# Editing a minibinder against a MarR family regulator

The target is a DNA-binding MarR family transcriptional regulator from Actinomycetes.

Target sequence: MTAGREVASASGPLGYALAQVTRAHRAELQHRMAELGLHLGQELLIVDLHHNPGTTQAELVQRIGMEQPTIAKAVTRMERAGFVERIPDPGDRRVTRIRLTERGEAVVGAIVDAWEQADRKAVAGLSGDEIAHLIRLLNSVRDNLA

Starting binder: MSDGLRFIALAMLKRAAERGDLEQVVYILMGFDSGDFSRFRREIERVFSRLAGRLSPEQRAKLERKIDRFSDPSVREALKEMLERAR

A model of the two together, with the target as the first chain:
């Protein structure tokens, strides 16, 4: 359960609806990521590494905005699963760079496919006009809260 | 928002453009804020360059009408400029 559970039980219907949609979307992605041998969250690191090959752990921490121990644990788990590898910097052996393995590169397309499929499932039965309107409404809500 | 999520959205945009899927291109771009546009401007320009070579005049007019519905004026202007440059 998320912090939104408390908001939904005590306040207006928007907070509850957002919490429910977010929970359902995350569950769908968790299921699809598990089929790829990934835990939810790892796919974001893999895609980041795909776009930033050979990045240092420090650079990854900066871009992702998670705490360093959390990133280090995720990298270790992905290394054990064969998605990433740590390599020494050729110019400074104290610097560790992280890159995707062949398996890690090979799964990037499947990660994007999974996100596309989750979105298609989420909007099943909505018309194109309804989808566009939904996105506009969500943008308005986001902008009001910004 | 993590860069990883932004890169997934960008990858989806590139794939939609490669397929000629104008509706999906619009949906993804609608989800970007002005910061995303600033950050990924070159990548978005490349998407429009690839897309423009495949657009009929009717499809181009449809895309322009959809861009007109974007709420952020700076994003609308940037997208129209990209579309014009990709003629």
């Amino acid at each position: 359960m998320t912090a939104g559970r408390e908001v939904a039980s005590a306040s207006g219907p928007l907070g509850y609806a957002l919490a429910q949609v977010t929970r359902a979307h995350r569950a769908e992605l968790q299921h699809r990521m598990a089929e790829l041998g990934l835990h939810l969250g790892q796919e974001l690191l893999i895609v980041d590494l795909h776009h930033n090959p050979g990045t240092t752990q420090a650079e990854l921490v900066q871009r992702i905005g998670m705490e360093q121990p959390t990133i280090a644990k995720a990298v270790t788990r992905m290394e054990r699963a064969g998605f990433v590898e740590r390599i020494p910097d050729p110019g400074d052996r104290r610097v560790t760079r992280i890159r995707l393995t062949e398996r890690g590169e090979a799964v990037v397309g499947a990660i994007v496919d999974a996100w596309e499929q989750a979105d298609r499932k989420a909007v099943a039965g909505l018309s194109g006009d309804e989808i566009a309107h939904l996105i506009r409404l969500l943008n308005s809500v986001r902008d009001n809260l910004a | 928002m993590s860069d990883g999520l932004r890169f997934i959205a960008l990858a989806m945009l590139k794939r939609a453009a490669e397929r000629g899927d104008l509706e999906q291109v619009v949906y993804i771009l609608m989800g970007f804020d002005s910061g995303d546009f600033s950050r990924f401007r070159r990548e978005i320009e490349r998407v429009f360059s690839r897309l423009a070579g495949r657009l009929s005049p009717e499809q181009r007019a449809k895309l322009e009408r959809k861009i007109d519905r974007f709420s952020d004026p700076s994003v609308r202007e940037a997208l129209k400029e990209m579309l014009e440059r990709a003629r």

All structures and effects on binding described here are computed, not measured.

## Step 1: S2->Y, G4->T, A11->L

In the starting binder, our first reference, S2 rests against target I64, G4 grazes L44, V47, D48 and I64, and A11 meets V112. What do these edits do to the interaction?

Prediction: They loosen it, and the reference stands. T4 reaches target L44 and L11 adds H50 and H51, but Y2 has no lasting contact. The added contacts do not explain the decline.

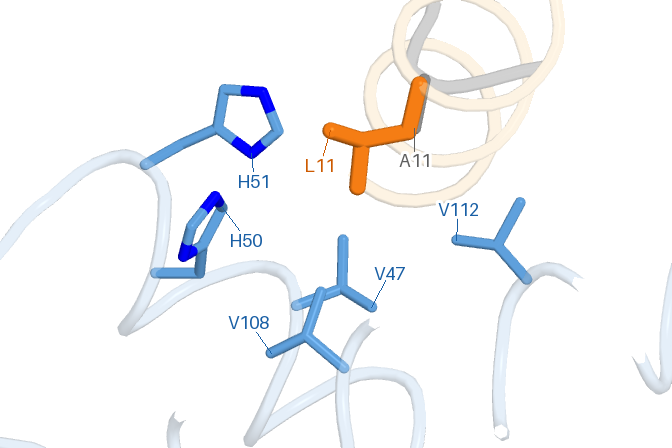
A11->L near target H50, H51 and V112, with the old side chain gray, the new one orange and target residues blue. Each close-up shows one of several predicted models, with close polar atoms joined by dashes; a bond that most other predictions lack is treated as absent in the text.

## Step 2: I8->A, K14->M, R19->Y

Binder I8 lies against target V47 and W115, K14 skims H51, and R19 forms a salt bridge with E116. Can these edits be regarded as beneficial?

Prediction: No, they are strongly detrimental, and the binder cannot be placed reliably on the target. Shrinking a hydrophobic anchor and removing a charge pair are both plausible causes.

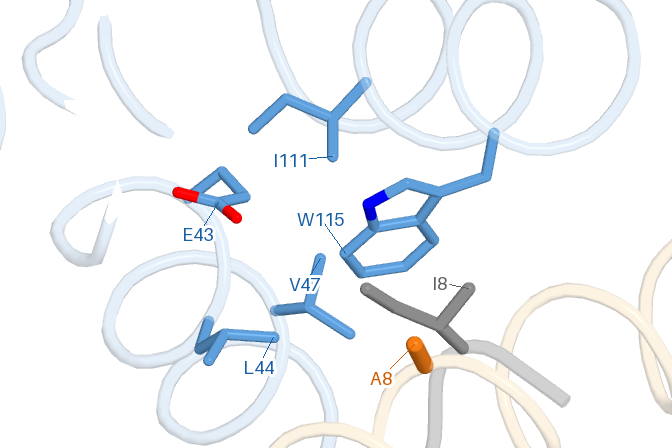
I8->A near target L44, V47 and W115.

## Step 3: D3->P, A11->Y, Y27->F

Binder D3 touches target R63 but sits near the similarly charged D48, while A11 meets only V112. Binder Y27 lies along target I131, A132 and I135 and hydrogen-bonds to the G128 backbone. Are these edits likely to harm binding?

Prediction: No, they are likely beneficial, and this design becomes the reference. P3 contacts target R63 and I64, which binder S2 releases. Y11 spans V47, H50 and V112 and hydrogen-bonds to H51, while F27 keeps its neighbors without the hydrogen bond. Less charge repulsion and a better-filled surface may both contribute.

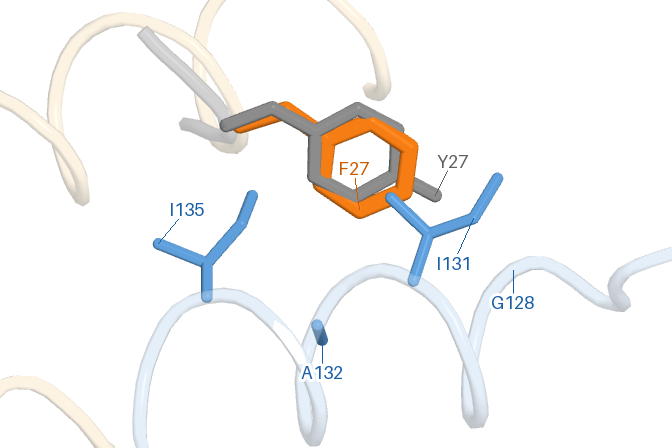
Y27->F beside target G128, I131, A132 and I135.

## Step 4: L10->I, R15->A, E43->K

Binder L10 and E43 only brush target H51. Binder R15 touches V112, hydrogen-bonds to the G109 backbone and forms salt bridges with D113 and E116. Is this variant an improvement on the reference?

Prediction: No, it is a setback. None of the new residues holds a contact. Losing R15 is the likeliest cause, since alanine has neither the reach nor the charge for this acidic patch.

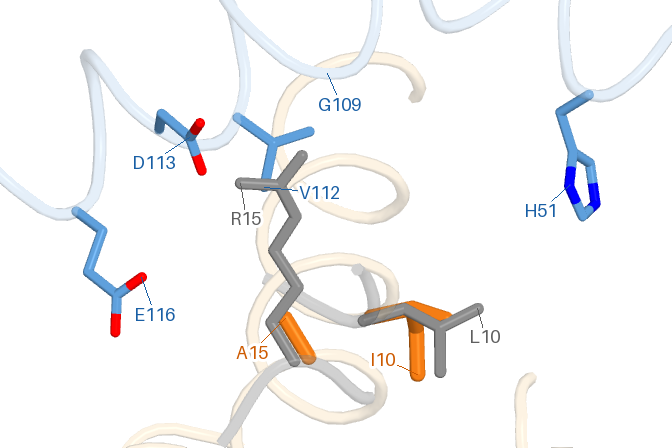
R15->A and L10->I with target H51, G109, V112, D113 and E116.

## Step 5: L5->I, F7->S, E43->F

Binder L5 leans on target W115, F7 covers D48 and H51, and E43 is at the fringe of H51. What is the effect on binding?

Prediction: Negative. I5 keeps W115, and F43 makes no stable contact. S7 meets target V47 and H51, with a backbone hydrogen bond to the latter, but binder Y11 shifts toward V108, losing V47 and its own bond to H51. Serine may be too small to support this arrangement.

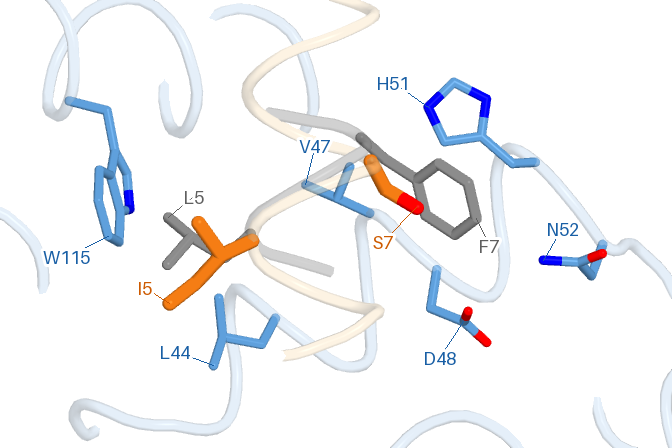
F7->S and L5->I near target V47, D48, H51 and W115.

## Step 6: F7->L, G31->A

Binder F7 sits against target D48 and H51, and G31 lightly touches I135, N139 and R142. What do these edits do to the interaction?

Prediction: They tighten it, and this design becomes the reference. L7 keeps both partners and adds target V47, so branched leucine may fit better than a flat ring. A31 remains peripheral but could steady the binder's second helix. Their contributions cannot be separated.

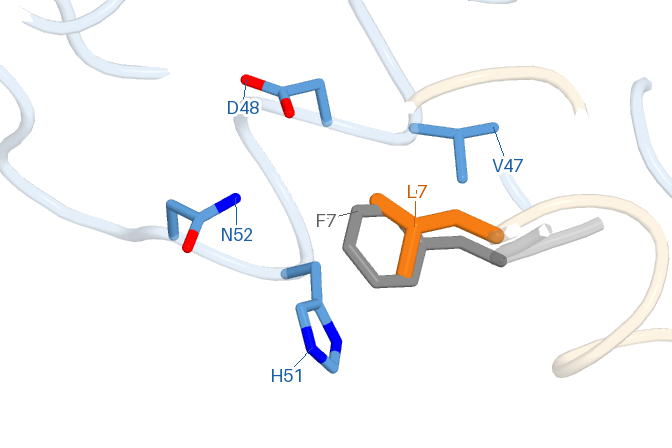
F7->L beside target V47, D48 and H51.

## Step 7: S2->A, F27->Y, M30->V

Binder S2 grazes target L44, and F27 covers G128, I131, A132 and I135. Binder M30 lies across A132, I135 and R136, with a backbone hydrogen bond to N139. Can these edits be regarded as beneficial?

Prediction: No, they are detrimental. A2 makes no lasting contact, Y27 loses target G128, and V30 loses A132. Thinner coverage of this helix may outweigh gains elsewhere, including salt bridges from binder R15 to target E116 and binder K66 to target D129.

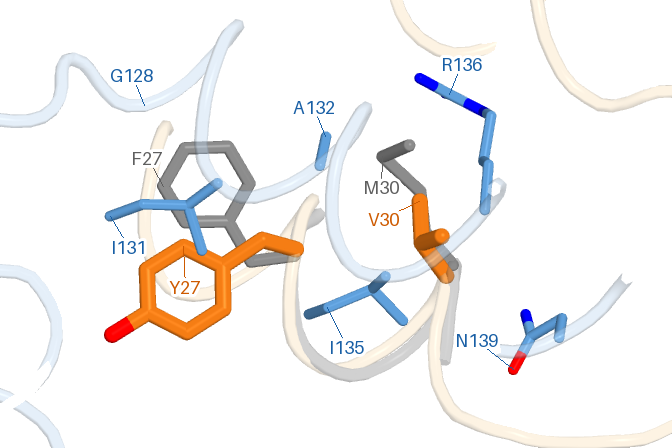
M30->V and F27->Y along target G128, A132, I135 and R136.

## Step 8: I8->D, Y11->Q

Binder I8 contacts target V47 and W115. Binder Y11 contacts V47, H50 and V112 and hydrogen-bonds to H51. Are these edits likely to harm binding?

Prediction: Yes, likely severely. D8 retains only W115 and Q11 only V112, while binder L7 loses V47 and H51. Placing a charge on a hydrophobic surface while removing a broad ring probably undermines the first helix's seating.

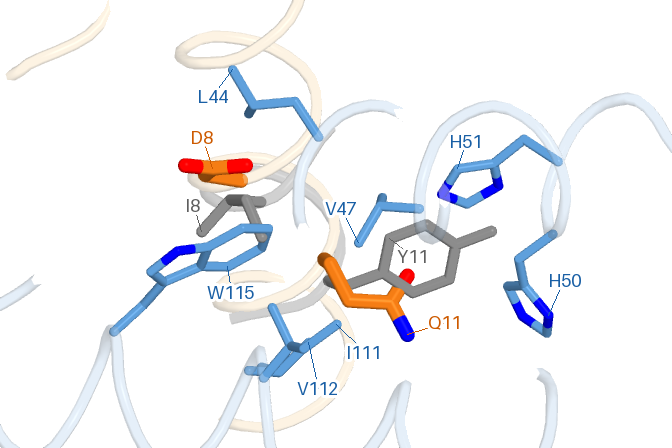
Y11->Q and I8->D near target V47, H51, V112 and W115.

## Step 9: S2->W, L7->K

Binder S2 skims target L44, and L7 rests on V47, D48 and H51. Does this variant improve on the reference?

Prediction: No, it falls behind. W2 finds no stable partner. K7 keeps H51 and forms a salt bridge with target D48, but loses V47 and approaches the positive R63. The new charge pair apparently cannot repay those costs.

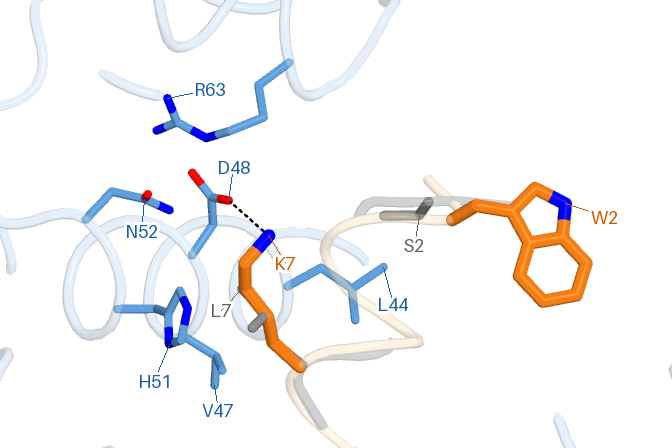
L7->K and S2->W near target L44, V47, D48, H51 and R63.

## Step 10: P3->Q, Y11->H, M30->Y

Binder P3 meets target R63 and I64, Y11 spans V47, H50, H51 and V112, and M30 engages A132, I135, R136 and N139. What is the effect on binding?

Prediction: Negative. Q3 only brushes D48 and R63, and H11 keeps just V112. Y30 retains A132 and the backbone bond to N139, but its rigid ring may follow the surface less well than methionine. Every edited site loses contact, so the blame may be shared.

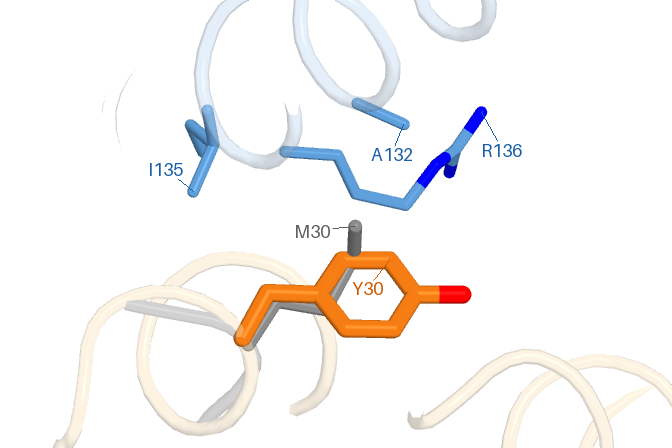
M30->Y beside target A132, I135 and R136.

## Step 11: L7->G, R19->N, M30->G

Binder L7 covers target V47, D48 and H51, and M30 covers A132, I135 and R136. Binder R19 pairs with target E116, though near the positive R120. What happens to the interaction?

Prediction: It loosens greatly. G7 and G30 make only backbone hydrogen bonds, to target H51 and N139 respectively, and N19 disengages. Binder Y11 and R15 also lose hydrogen bonds. Glycine removes side-chain packing and probably destabilizes both helices.

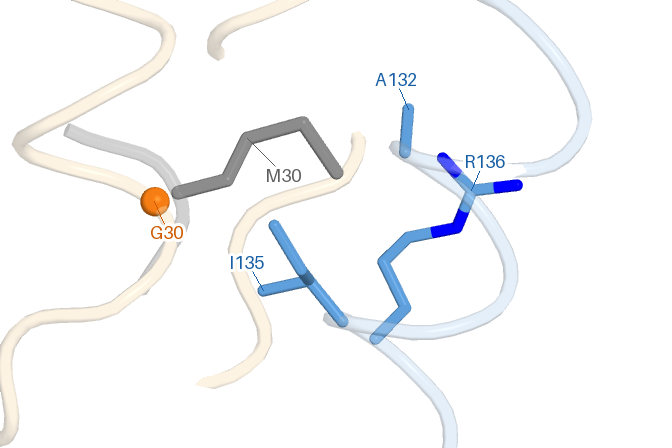
M30->G beside target A132, I135 and R136.

## Step 12: I8->W, M12->K, A31->E

Binder I8 sits against target V47 and W115, M12 touches E116, and A31 grazes I135, N139 and R142. Can these edits be regarded as beneficial?

Prediction: No, they are strongly detrimental, and no dependable bound arrangement emerges. Tryptophan may overcrowd the isoleucine's site, although the new charges could also contribute.

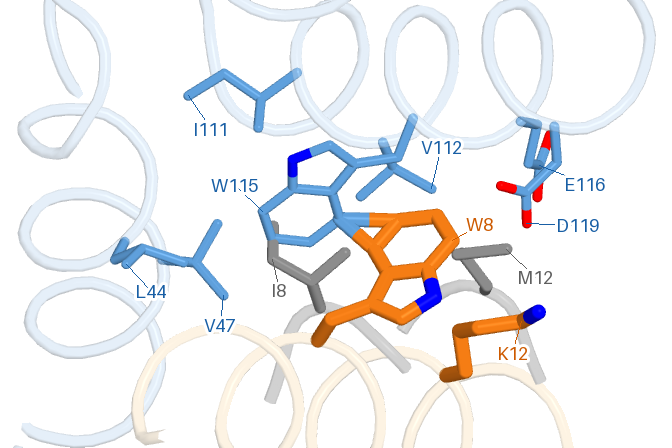
I8->W and M12->K near target V47, W115, E116 and D119.

## Step 13: L5->M, E64->A

Binder L5 contacts target W115, while binder E64 has no regular partner on the target. Are these edits likely to harm binding?

Prediction: No, they are likely neutral, and the reference stays. M5 keeps W115 and adds L44, while A64 remains uninvolved. One flexible hydrophobic side chain seems to serve about as well as the other.

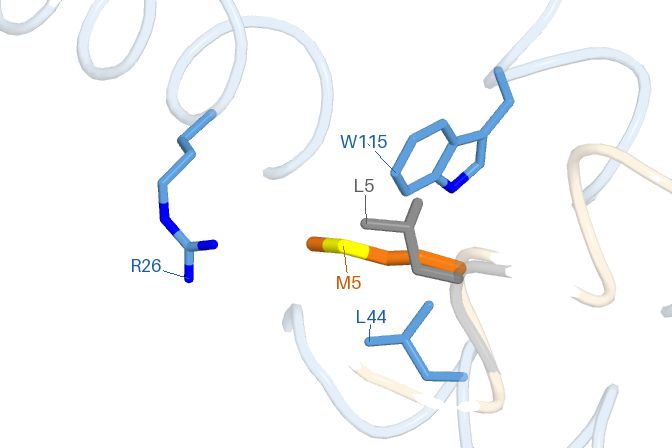
L5->M near target L44 and W115.

## Step 14: L5->M, S71->N

Binder L5 again starts against target W115, and the binder's loop residue S71 holds no contact. Is this variant an improvement on the reference?

Prediction: No, it is roughly equal and is not kept. M5 again adds L44. N71 grazes target R136, N139 and S140, while binder M30 loses I135. These shifts may be minor or may cancel.

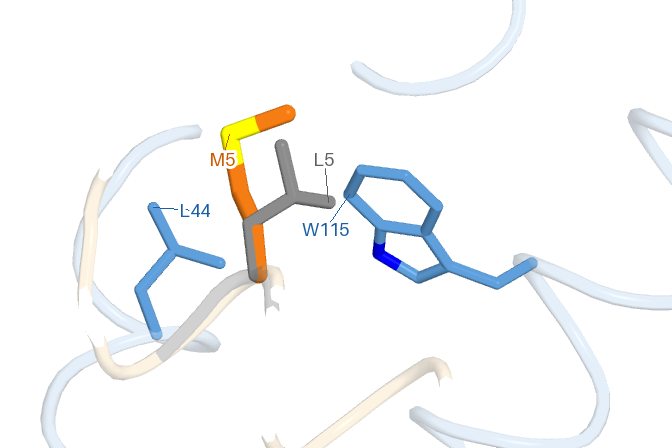
L5->M beside target L44 and W115.

## Step 15: L7->Q, E43->L

Binder L7 lies against target V47, D48 and H51, and E43 just reaches H51. How do these edits affect binding?

Prediction: Negative, and markedly so. L43 has no lasting contact. Q7 keeps V47 and hydrogen-bonds to target H51, while binder Y11 loses its bond to that histidine and M30 loses I135. Glutamine may compete with the tyrosine, though losing binder E43 could also matter.

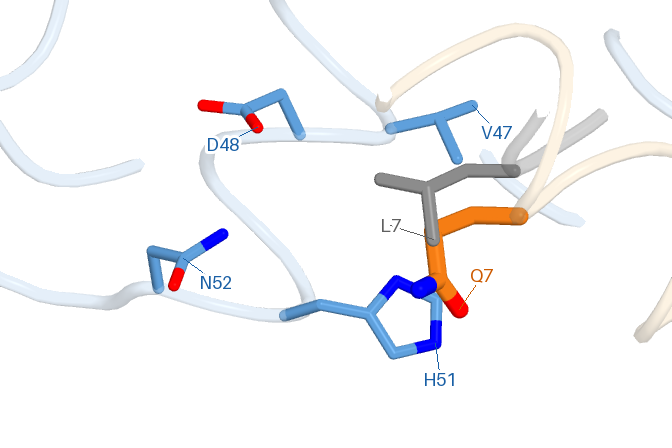
L7->Q beside target V47, D48 and H51.

## Step 16: P3->Y, Y11->T, R69->Y

Binder P3 touches target R63 and I64, Y11 engages V47, H50, H51 and V112, and R69 brushes D129. What do these edits do to the interaction?

Prediction: They loosen it. Y3 loses I64, and Y69 merely skims R136. T11 keeps V112 and a hydrogen bond to H51 but loses V47 and H50, suggesting that the tyrosine's ring matters beyond its hydroxyl.

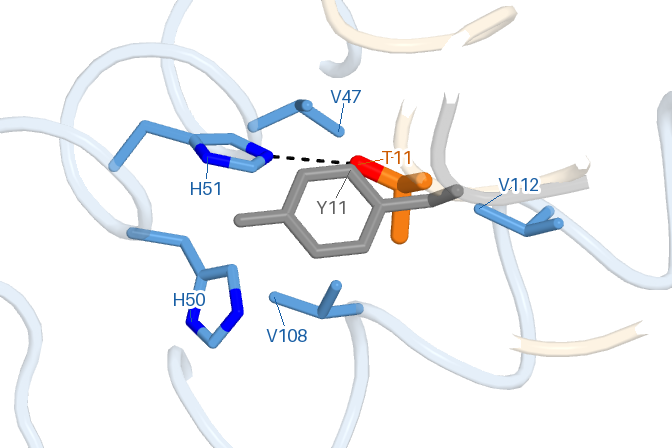
Y11->T near target V47, H50, H51 and V112.

## Step 17: M12->R, S71->N

Binder M12 rests on target E116, and S71 has no consistent target contact. Can these edits be regarded as beneficial?

Prediction: No, they are inconsequential, and the reference stays. R12 contacts target V112, W115 and E116 and forms a salt bridge with D119. N71 again grazes the target, and binder M30 again loses I135. The cost of stripping water from the charges may offset the new bridge.

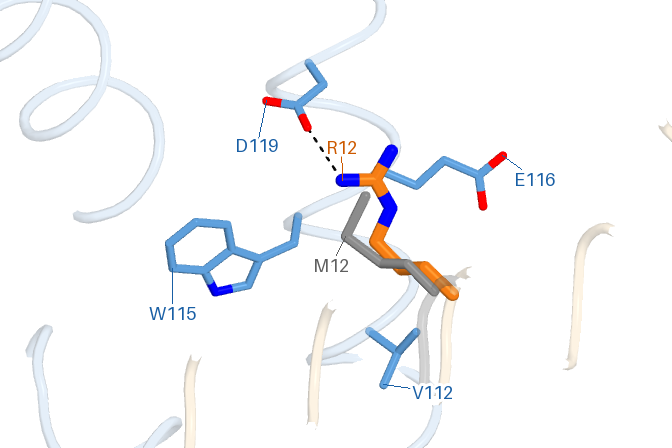
M12->R near target V112, W115, E116 and D119.

## What this target wants

The best predicted design comes from step 6 and carries D3->P, F7->L, A11->Y, Y27->F and G31->A. Its interface is modelled with confidence.

Final binder: MSPGLRLIALYMLKRAAERGDLEQVVFILMAFDSGDFSRFRREIERVFSRLAGRLSPEQRAKLERKIDRFSDPSVREALKEMLERAR

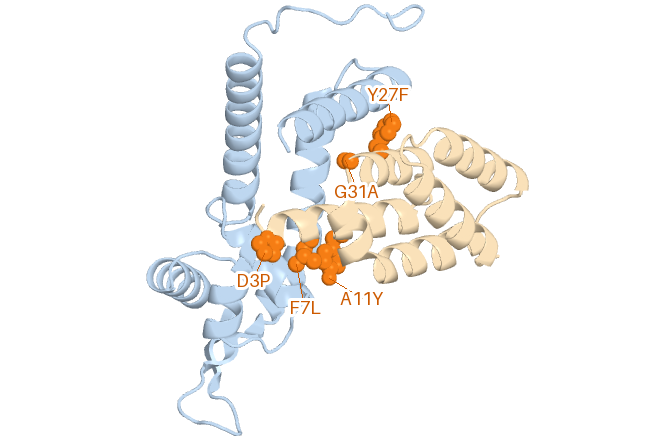
The whole final complex, with the target pale blue, the binder pale orange and side chains that differ from the start as orange spheres.

On the binder's first helix, the predictions favor medium-sized hydrophobic residues around target V47 and W115: leucine at 7, isoleucine at 8, and leucine or methionine at 5. They favor tyrosine at 11, covering target V47, H50 and V112 while bonding to H51, and proline at 3 beside R63 and I64. Binder R15 and R19 complement the acidic D113 and E116, and position 12 accepts methionine or arginine.

On the second helix, the predictions favor phenylalanine at 27 and methionine at 30 along target A132 and I135, with alanine at 31.

They disfavor shrinking, enlarging or charging binder I8, putting polar residues or glycine at 7, and replacing Y11, R15, R19 or M30. Because edits always come in groups, these individual preferences remain inferences. An added salt bridge or hydrogen bond does not by itself improve predicted binding, particularly when existing packing is lost.